The starting design is a 69-residue minibinder whose two helices, joined by a loop, lie against an HTH asnC-type domain-containing protein from Actinomycetota.

Target sequence: MSDRRLDPVDERILRLLVRNARATWREVGAVVGLSANAVVQRVRRLEQAGVVRGWTVVLDPALDGASATALVSLKVTTDADAAALEAAIAALPCVTEVLDLSGTVDYQVRVRFRDQRDLYDATNALRVLPGVVGIETRTVLREVLRR

Starting design: SERKEALKEYYRFKIREYKKRVAEFIKALLEAQRNKGGSKESVARAIEAILKKNKRAIGEFQEKIKALN

Folding the sequences together gives this model.
């Protein structure tokens, strides 16, 4: 895979879409000097190449009941089935992110919760997973930046 | 209204997603127990906890749908 090239026009398209993914293809084309169809073809190629990995929306958390965030650090035994454990963590409905970490803890799990009981239930579900030997939970007080 | 119907469909989607995730969670726990021979009691407690949490969450989404009728 020697050539995952971004020409200057592709870069301009991507920068515009990062700032405003709702821009129409015609609007993007007007800025970069291409027809809407030419923009579509370039974006489809970038998607097929894996440069554009997906599209998403950022929703008001109040839709799901004014949710808060906690970061749960897990320590696991060296003989744990990592693939099965990771699958179990990722499948919990409240989990939005799972990171495999270097250092003294093995995983950091981002959990969305609605109230103190919900947080307790989420951390208890993680605590009882086979292979988990340590757990530390920290609530996020404020999200200063998310890119 | 169109807004109310969109919100109802969003909450119906959330219910389907929760049911799917719970099934995946249970499957992963049972595979881990088979592969590593972990405590059957620990697996059972984890399954019970997630089923209880899922029932509560689904109920809350159902109440949100009812409130939009």
């Amino acid at each position: 895979m020697s050539d995952r090239r971004l020409d200057p026009v592709d870069e301009r398209i991507l920068r515009l879409l990062v700032r405003n993914a709702r821009a129409t293809w015609r609007e993007v084309g007007a800025v970069v000097g291409l027809s809407a169809n030419a923009v579509v073809q370039r974006v489809r190629r970038l998607e097929q190449a894996g440069v554009v990995r997906g599209w998403t929306v950022v929703l008001d958390p109040a839709l799901d009941g004014a949710s808060a965030t906690a970061l749960v650090s897990l320590k696991v035994t060296t003989d744990a089935d990592a693939a099965a454990l990771e699958a179990a963590i990722a499948a919990l409905p409240c989990v939005t992110e799972v990171l495999d970490l270097s250092g003294t803890v093995d995983y950091q799990v981002r959990v969305r919760f609605r109230d103190q009981r919900d947080l307790y239930d989420a951390t208890n579900a993680l605590r009882v997973l086979p292979g988990v030997v340590g757990i530390e939970t920290r609530t996020v007080l404020r999200e200063v930046l998310r890119r | 209204s169109e807004r109310k119907e969109a919100l109802k469909e969003y909450y119906r989607f959330k219910i389907r997603e929760y049911k799917k995730r719970v099934a995946e969670f249970i499957k992963a726990l049972l595979e881990a127990q088979r592969n590593k021979g972990g405590s059957k009691e620990s697996v059972a407690r984890a399954i019970e906890a997630i089923l209880k949490k899922n029932k509560r969450a689904i109920g809350e989404f159902q109440e949100k749908i009812k409130a939009l009728n």

On the binder's first helix, F25, A28 and L29 cover a nonpolar patch formed by target A87, A88, A91, L92 and L129. To one side, binder Y10 and K14 engage target D64, and to the other, binder N35 and K36 meet the target loop around D81. The second helix sets I50 against target L92 and forms salt bridges with target R114, D115 and D118.

All structures and binding changes here are computed from a model of each variant's interface, and none is measured. Each mutant is built on the best design so far, the incumbent, and compared with it. Swaps always refer to binder residues.

## Mutant 1: A28L and E60D

The A28L, E60D mutant is predicted to be a worse binder than the incumbent. Binder A28 rests on target A87 and A88, and binder E60 pairs with target R114. The mutant cannot be placed reliably. Leucine may crowd the target helix, or the shorter aspartate may reach its partner less well, but this pair cannot separate the two effects. Neither swap is kept.

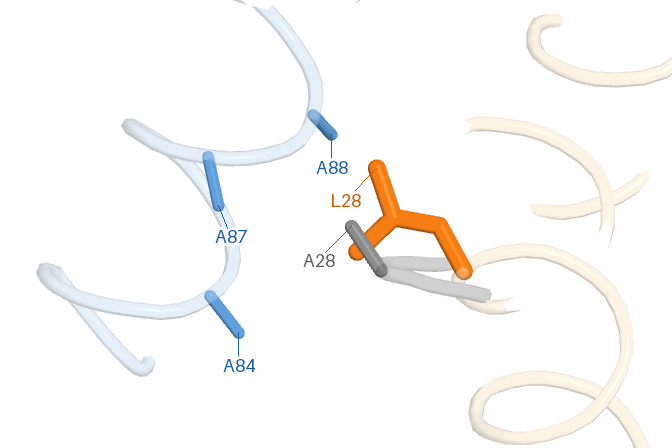
A28L is laid onto the earlier pose, with the old side chain gray, the new one orange, and target A84, A87 and A88 blue. The close-ups each come from a single predicted structure, whose polar contacts are dashed; the text follows the consensus of the predictions, so the two can differ.

## Mutant 2: A28M

With A28M alone, the prediction is that the design binds worse. No dependable pose emerges to show what becomes of alanine's contacts with target A87 and A88. The helices probably approach too closely here to admit a long side chain, even a flexible one, which would also fit the leucine result. The starting design stays.

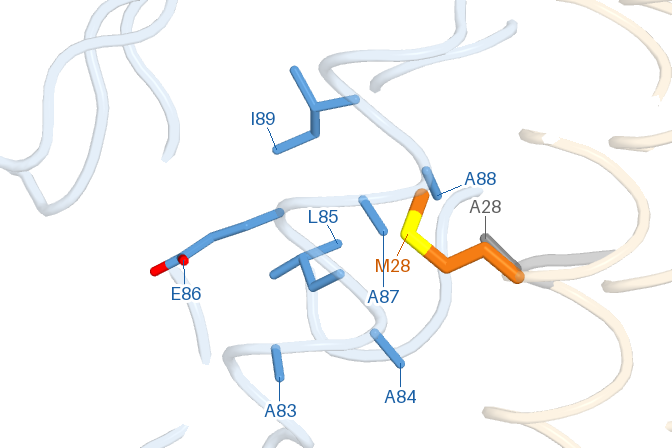
A28M is laid onto the earlier pose beside target residues A83 through I89.

## Mutant 3: K14P and F25A

The swaps are K14P and F25A, and the modelled hold on the target is looser. In the incumbent, K14 forms a salt bridge with target D64, while F25 covers target A88, A91 and L92. The mutant's placement is uncertain. Proline tends to break a helix and alanine gives up a broad nonpolar surface, so either could be responsible. Both are dropped.

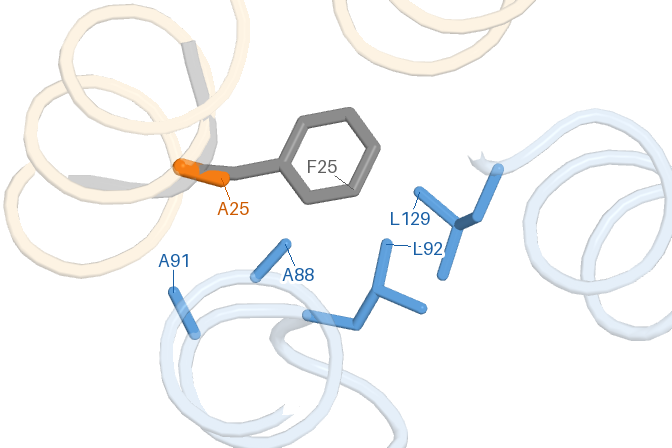
F25A is laid onto the earlier pose near target A88, A91, L92 and L129.

## Mutant 4: K52H and K53I

The K52H, K53I mutant looks like a better binder than the incumbent in the prediction. Binder K52 sits near the like charge of target R117, whereas the mostly neutral histidine just grazes target D121. Binder K53 touches target C94 and pairs with target D118, while isoleucine instead lies against target L92, P93 and D121. Binder A32, A46 and A49 also gain contacts.

Less repulsion and better nonpolar packing may both contribute, though neither swap is tested alone. Both are carried forward in the new incumbent.

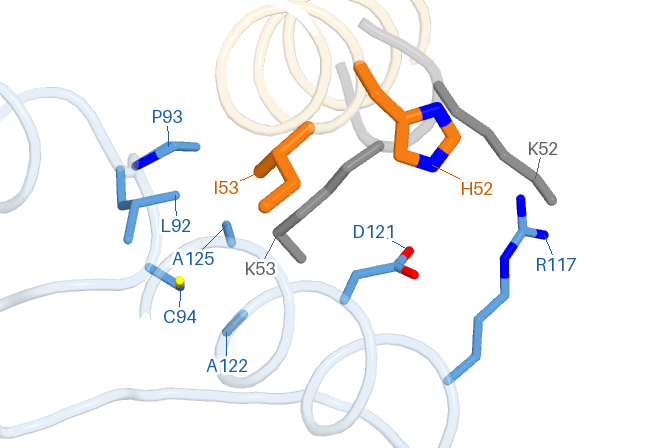
K52H and K53I are shown with target L92, P93, C94, R117 and D121.

## Mutant 5: L29I

For L29I, the expectation is that the design binds about as well as before. Leucine touches target P130, and isoleucine reaches target L129 as well. Nearby contacts shift in both directions: binder F25 gains target L92 and L129 but loses target A87, and binder A32 leaves target D81. The gains and losses appear to cancel, and leucine stays.

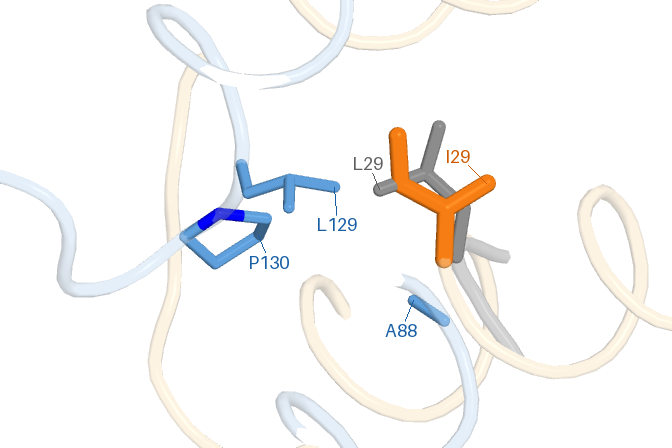
L29I is shown near target A88, L129 and P130, with the old binder laid onto the new pose.

## Mutant 6: I50M

The swap is I50M, and the predicted hold is far looser. Isoleucine packs against target L92, and with methionine there is no convincing bound arrangement. Since both are nonpolar, shape is the likely issue: a compact, branched side chain may fit where a longer one does not. The incumbent keeps I50.

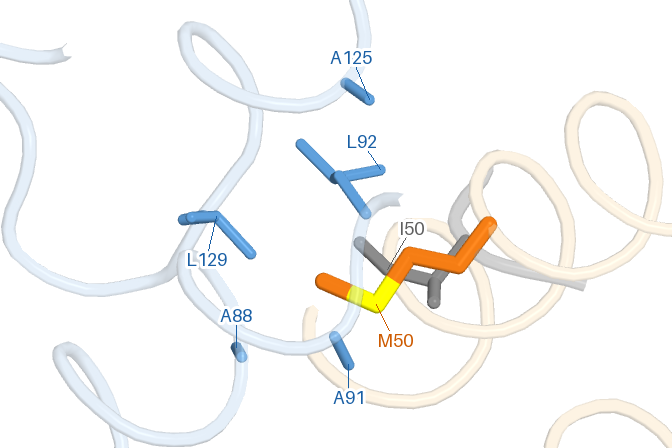
I50M is shown among target A88, A91, L92, A125 and L129.

## Mutant 7: E60L

As modelled, E60L looks like neither a better nor a worse binder than the incumbent. The salt bridge to target R114 gives way to glancing contact with target D64, G65 and R114. Binder F25 gains target L129, while binder N54 loses its contacts with target A91 and P93. The salt bridge seems dispensable, or its loss is offset by repacking. The swap is not adopted.

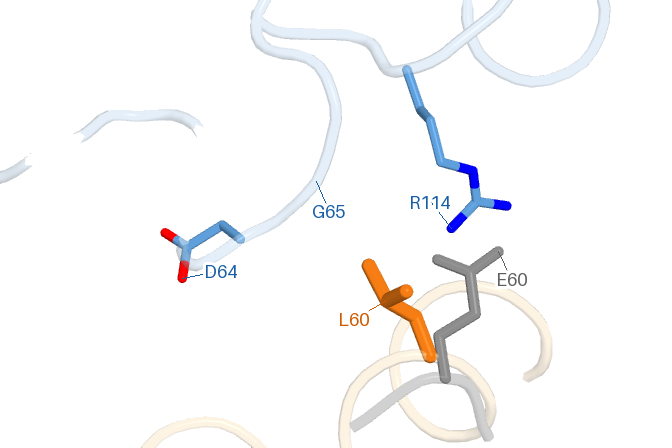
E60L is shown near target D64, G65 and R114, with the old binder laid onto the new pose.

## Mutant 8: F61K

With F61K, the prediction is that the design binds far better. On the second helix, phenylalanine presses a nonpolar ring against target D64, and lysine replaces that contact with a salt bridge. Binder K14 gives up its own bridge to the same aspartate, and binder R45 gains contact with target V128. The likely benefit is that the carboxylate now faces a complementary charge where the ring may have screened it from water. This mutant becomes the incumbent.

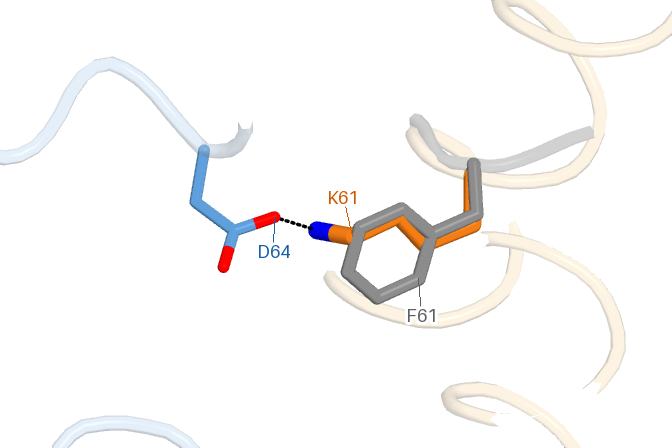
F61K is shown beside target D64.

## Mutant 9: F25I and A46R

The swaps are F25I and A46R, and the computed hold is far looser. Binder F25 spans target A87, A88 and A91, and binder A46 tucks against target L129 and P130. The mutant has no trustworthy pose. Isoleucine may cover the alanines poorly, or arginine may bring bulk and charge into a close nonpolar contact. Neither is retained.

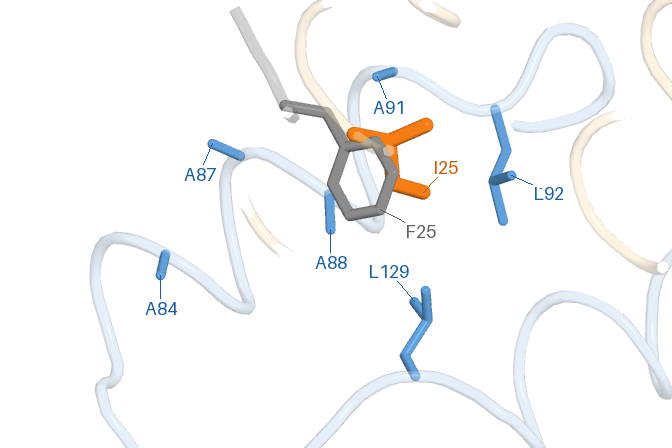
F25I is shown with target A84, A87, A88, A91, L92 and L129.

## Mutant 10: Q62L

The Q62L mutant is predicted to be neither a better nor a worse binder than the incumbent. Neither side chain makes lasting contact with the target from this second-helix position, which probably explains the indifference. Binder R45 loses its contact with target V128 at no evident cost. Glutamine remains.

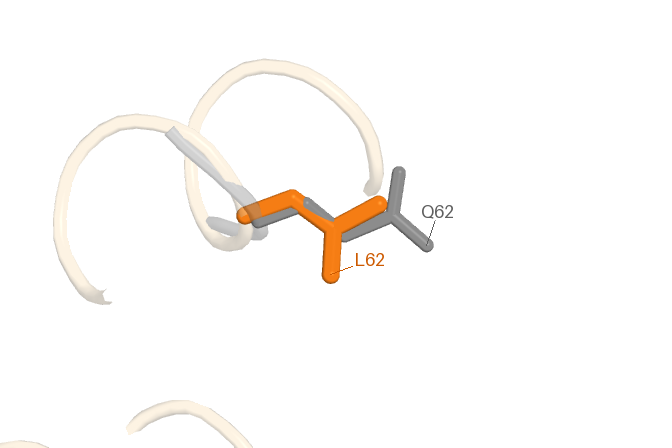
Q62L is shown with no target residue close enough to be drawn.

## Mutant 11: Y10L and F25Y

With Y10L and F25Y together, the design is expected to bind far worse. Binder Y10 lies on target L59 and hydrogen-bonds to target D64, a bond that leucine's side chain cannot make. Tyrosine at binder position 25 adds a hydroxyl to a ring that faces target alanines. Either could hurt, and the mutant's pose is too uncertain to say which. The incumbent stands.

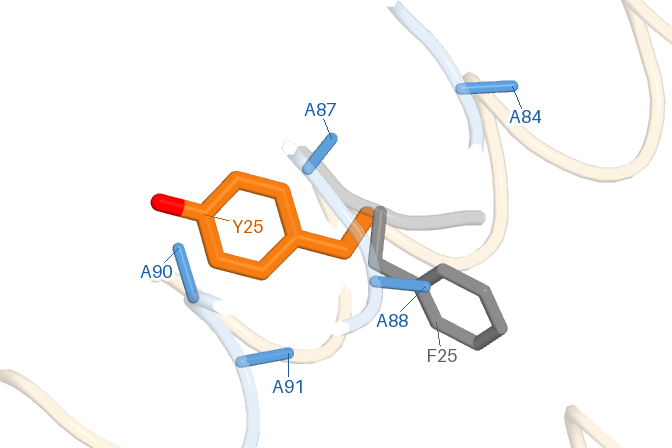
F25Y is shown with target A84, A87, A88, A90 and A91.

## Mutant 12: F25V and A32Y

The swaps are F25V and A32Y, and the predicted grip is much weaker. Valine still touches target A87, A88 and A91, and tyrosine extends alanine's contact with target D81 to target A84 and P130. Binder I50 moves from target L92 to A88, and binder K36 trades a hydrogen bond to the backbone of target D79 for a salt bridge with target D81.

The contacts do not clearly explain so large a loss, although valine may cover the same residues less fully. Both swaps are set aside.

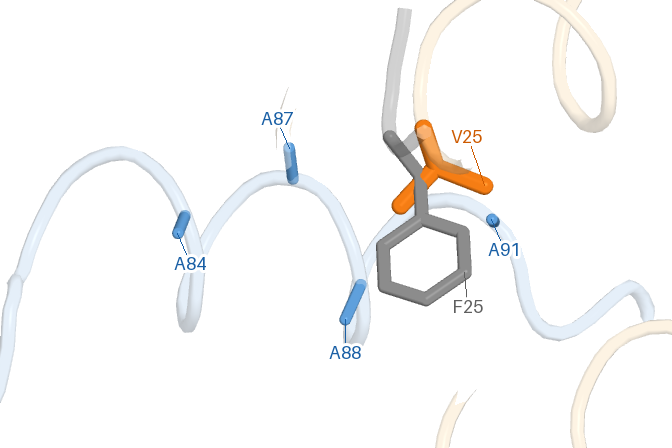
F25V is shown against target A84, A87, A88 and A91.

## Mutant 13: Y11L

In the prediction, Y11L looks about as good a binder as the incumbent. Tyrosine hydrogen-bonds to the backbone of target L63, while leucine finds no regular partner. That bond apparently adds little, perhaps because water can replace it. The swap is not carried forward.

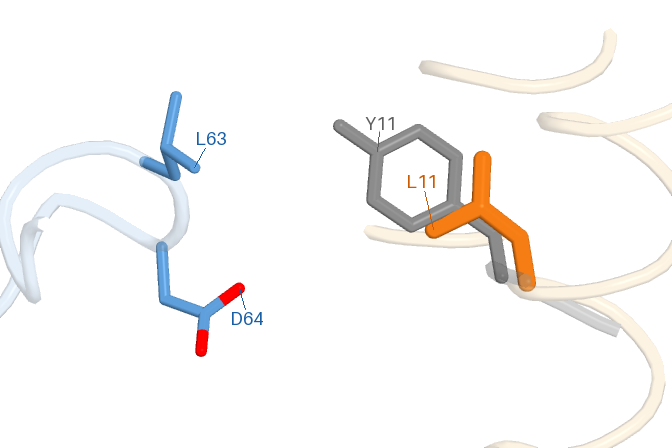
Y11L is shown near target L63 and D64.

## Mutant 14: N54R

For N54R, the prediction is that the design binds far worse. Asparagine hydrogen-bonds to the backbone of target A91 and rests on target P93, and the arginine mutant cannot be positioned with confidence. A short amide suits such a close approach, where a long, charged side chain probably lacks room. Binder N54 stays.

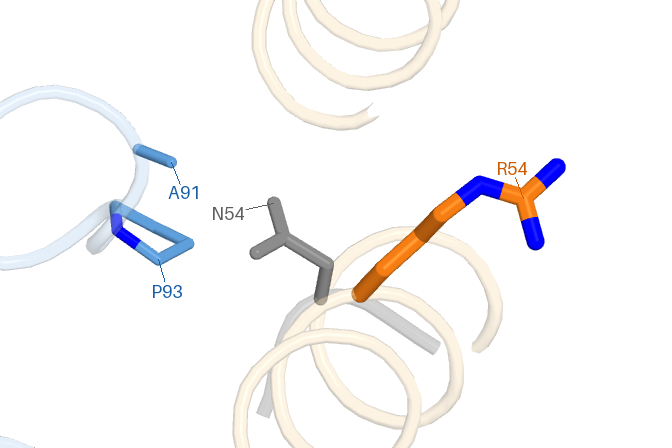
N54R is laid onto the earlier pose beside target A91 and P93.

## Mutant 15: R45W and N54M

The swaps are R45W and N54M, and the modelled hold is far looser. No reliable pose results. Tryptophan puts a rigid ring where arginine touches target V128, and methionine cannot donate asparagine's hydrogen bond to target A91. The result agrees with a dislike of long side chains at binder position 54, but tryptophan may share the blame. Both are discarded.

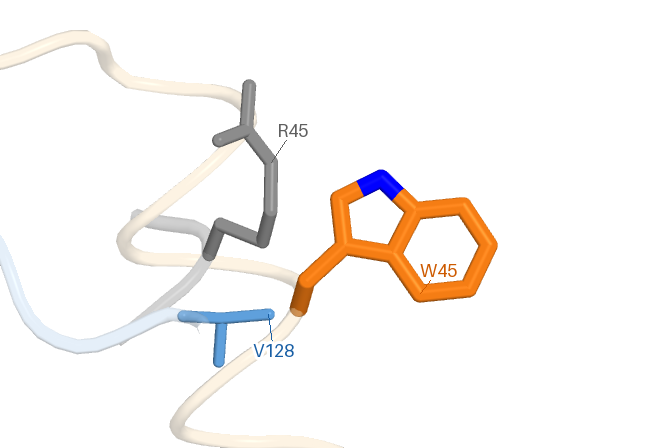
R45W is shown beside target V128.

## Mutant 16: G38Y

The G38Y mutant is predicted to be a better binder than the incumbent. Glycine in the binder's loop has no steady partner. Tyrosine lies against target D81 and P130 and hydrogen-bonds to the backbone of that aspartate, while binder R21 gains contact with target A90. The ring appears to extend the interface across two target loops, and the swap is kept.

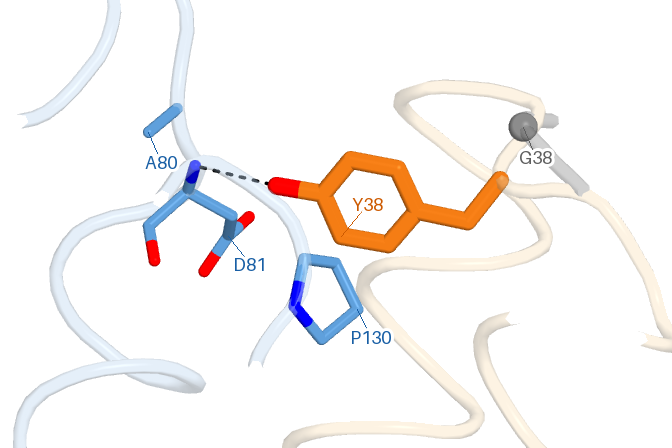
G38Y is shown with target A80, D81 and P130.

## What the target wants

The best design is mutant 16, which carries G38Y, K52H, K53I and F61K. Its interface is modelled with confidence, and it is predicted to bind far better than the start.

Final design: SERKEALKEYYRFKIREYKKRVAEFIKALLEAQRNKGYSKESVARAIEAILHINKRAIGEKQEKIKALN

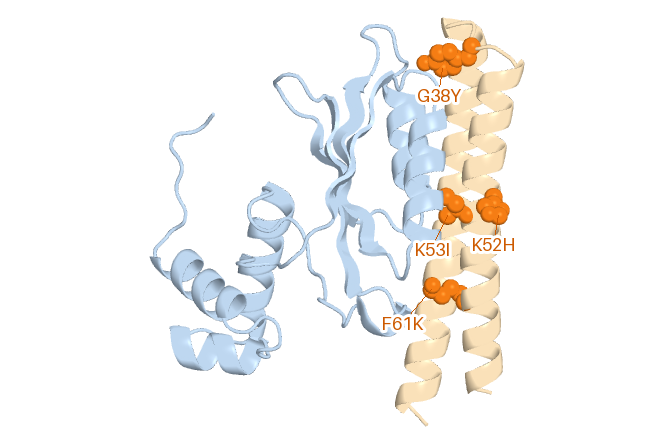
The final complex is shown with the target pale blue, the binder pale orange, and side chains that differ from the start as orange spheres.

At the centre, the predictions favor a closely fitted nonpolar surface: a small residue at binder position 28 against the target's alanine-rich helix, and isoleucine at binder position 50 on target L92. Phenylalanine is the safest choice at binder position 25, although every replacement is tested alongside another swap. Beside this core, they favor a short amide at binder position 54 for the backbone of target A91, and the binder pair H52 and I53 over two lysines.

Toward the ends of the interface, the predictions favor a positive charge at binder position 61 facing target D64, and a hydrogen-bonding aromatic residue at binder position 38 reaching target D81 and P130. Binder positions 11, 29, 60 and 62 each tolerate the single swap tried. The features to avoid on the binder are added bulk at 28, longer side chains at 50 and 54, and a nonpolar ring against the charge of target D64.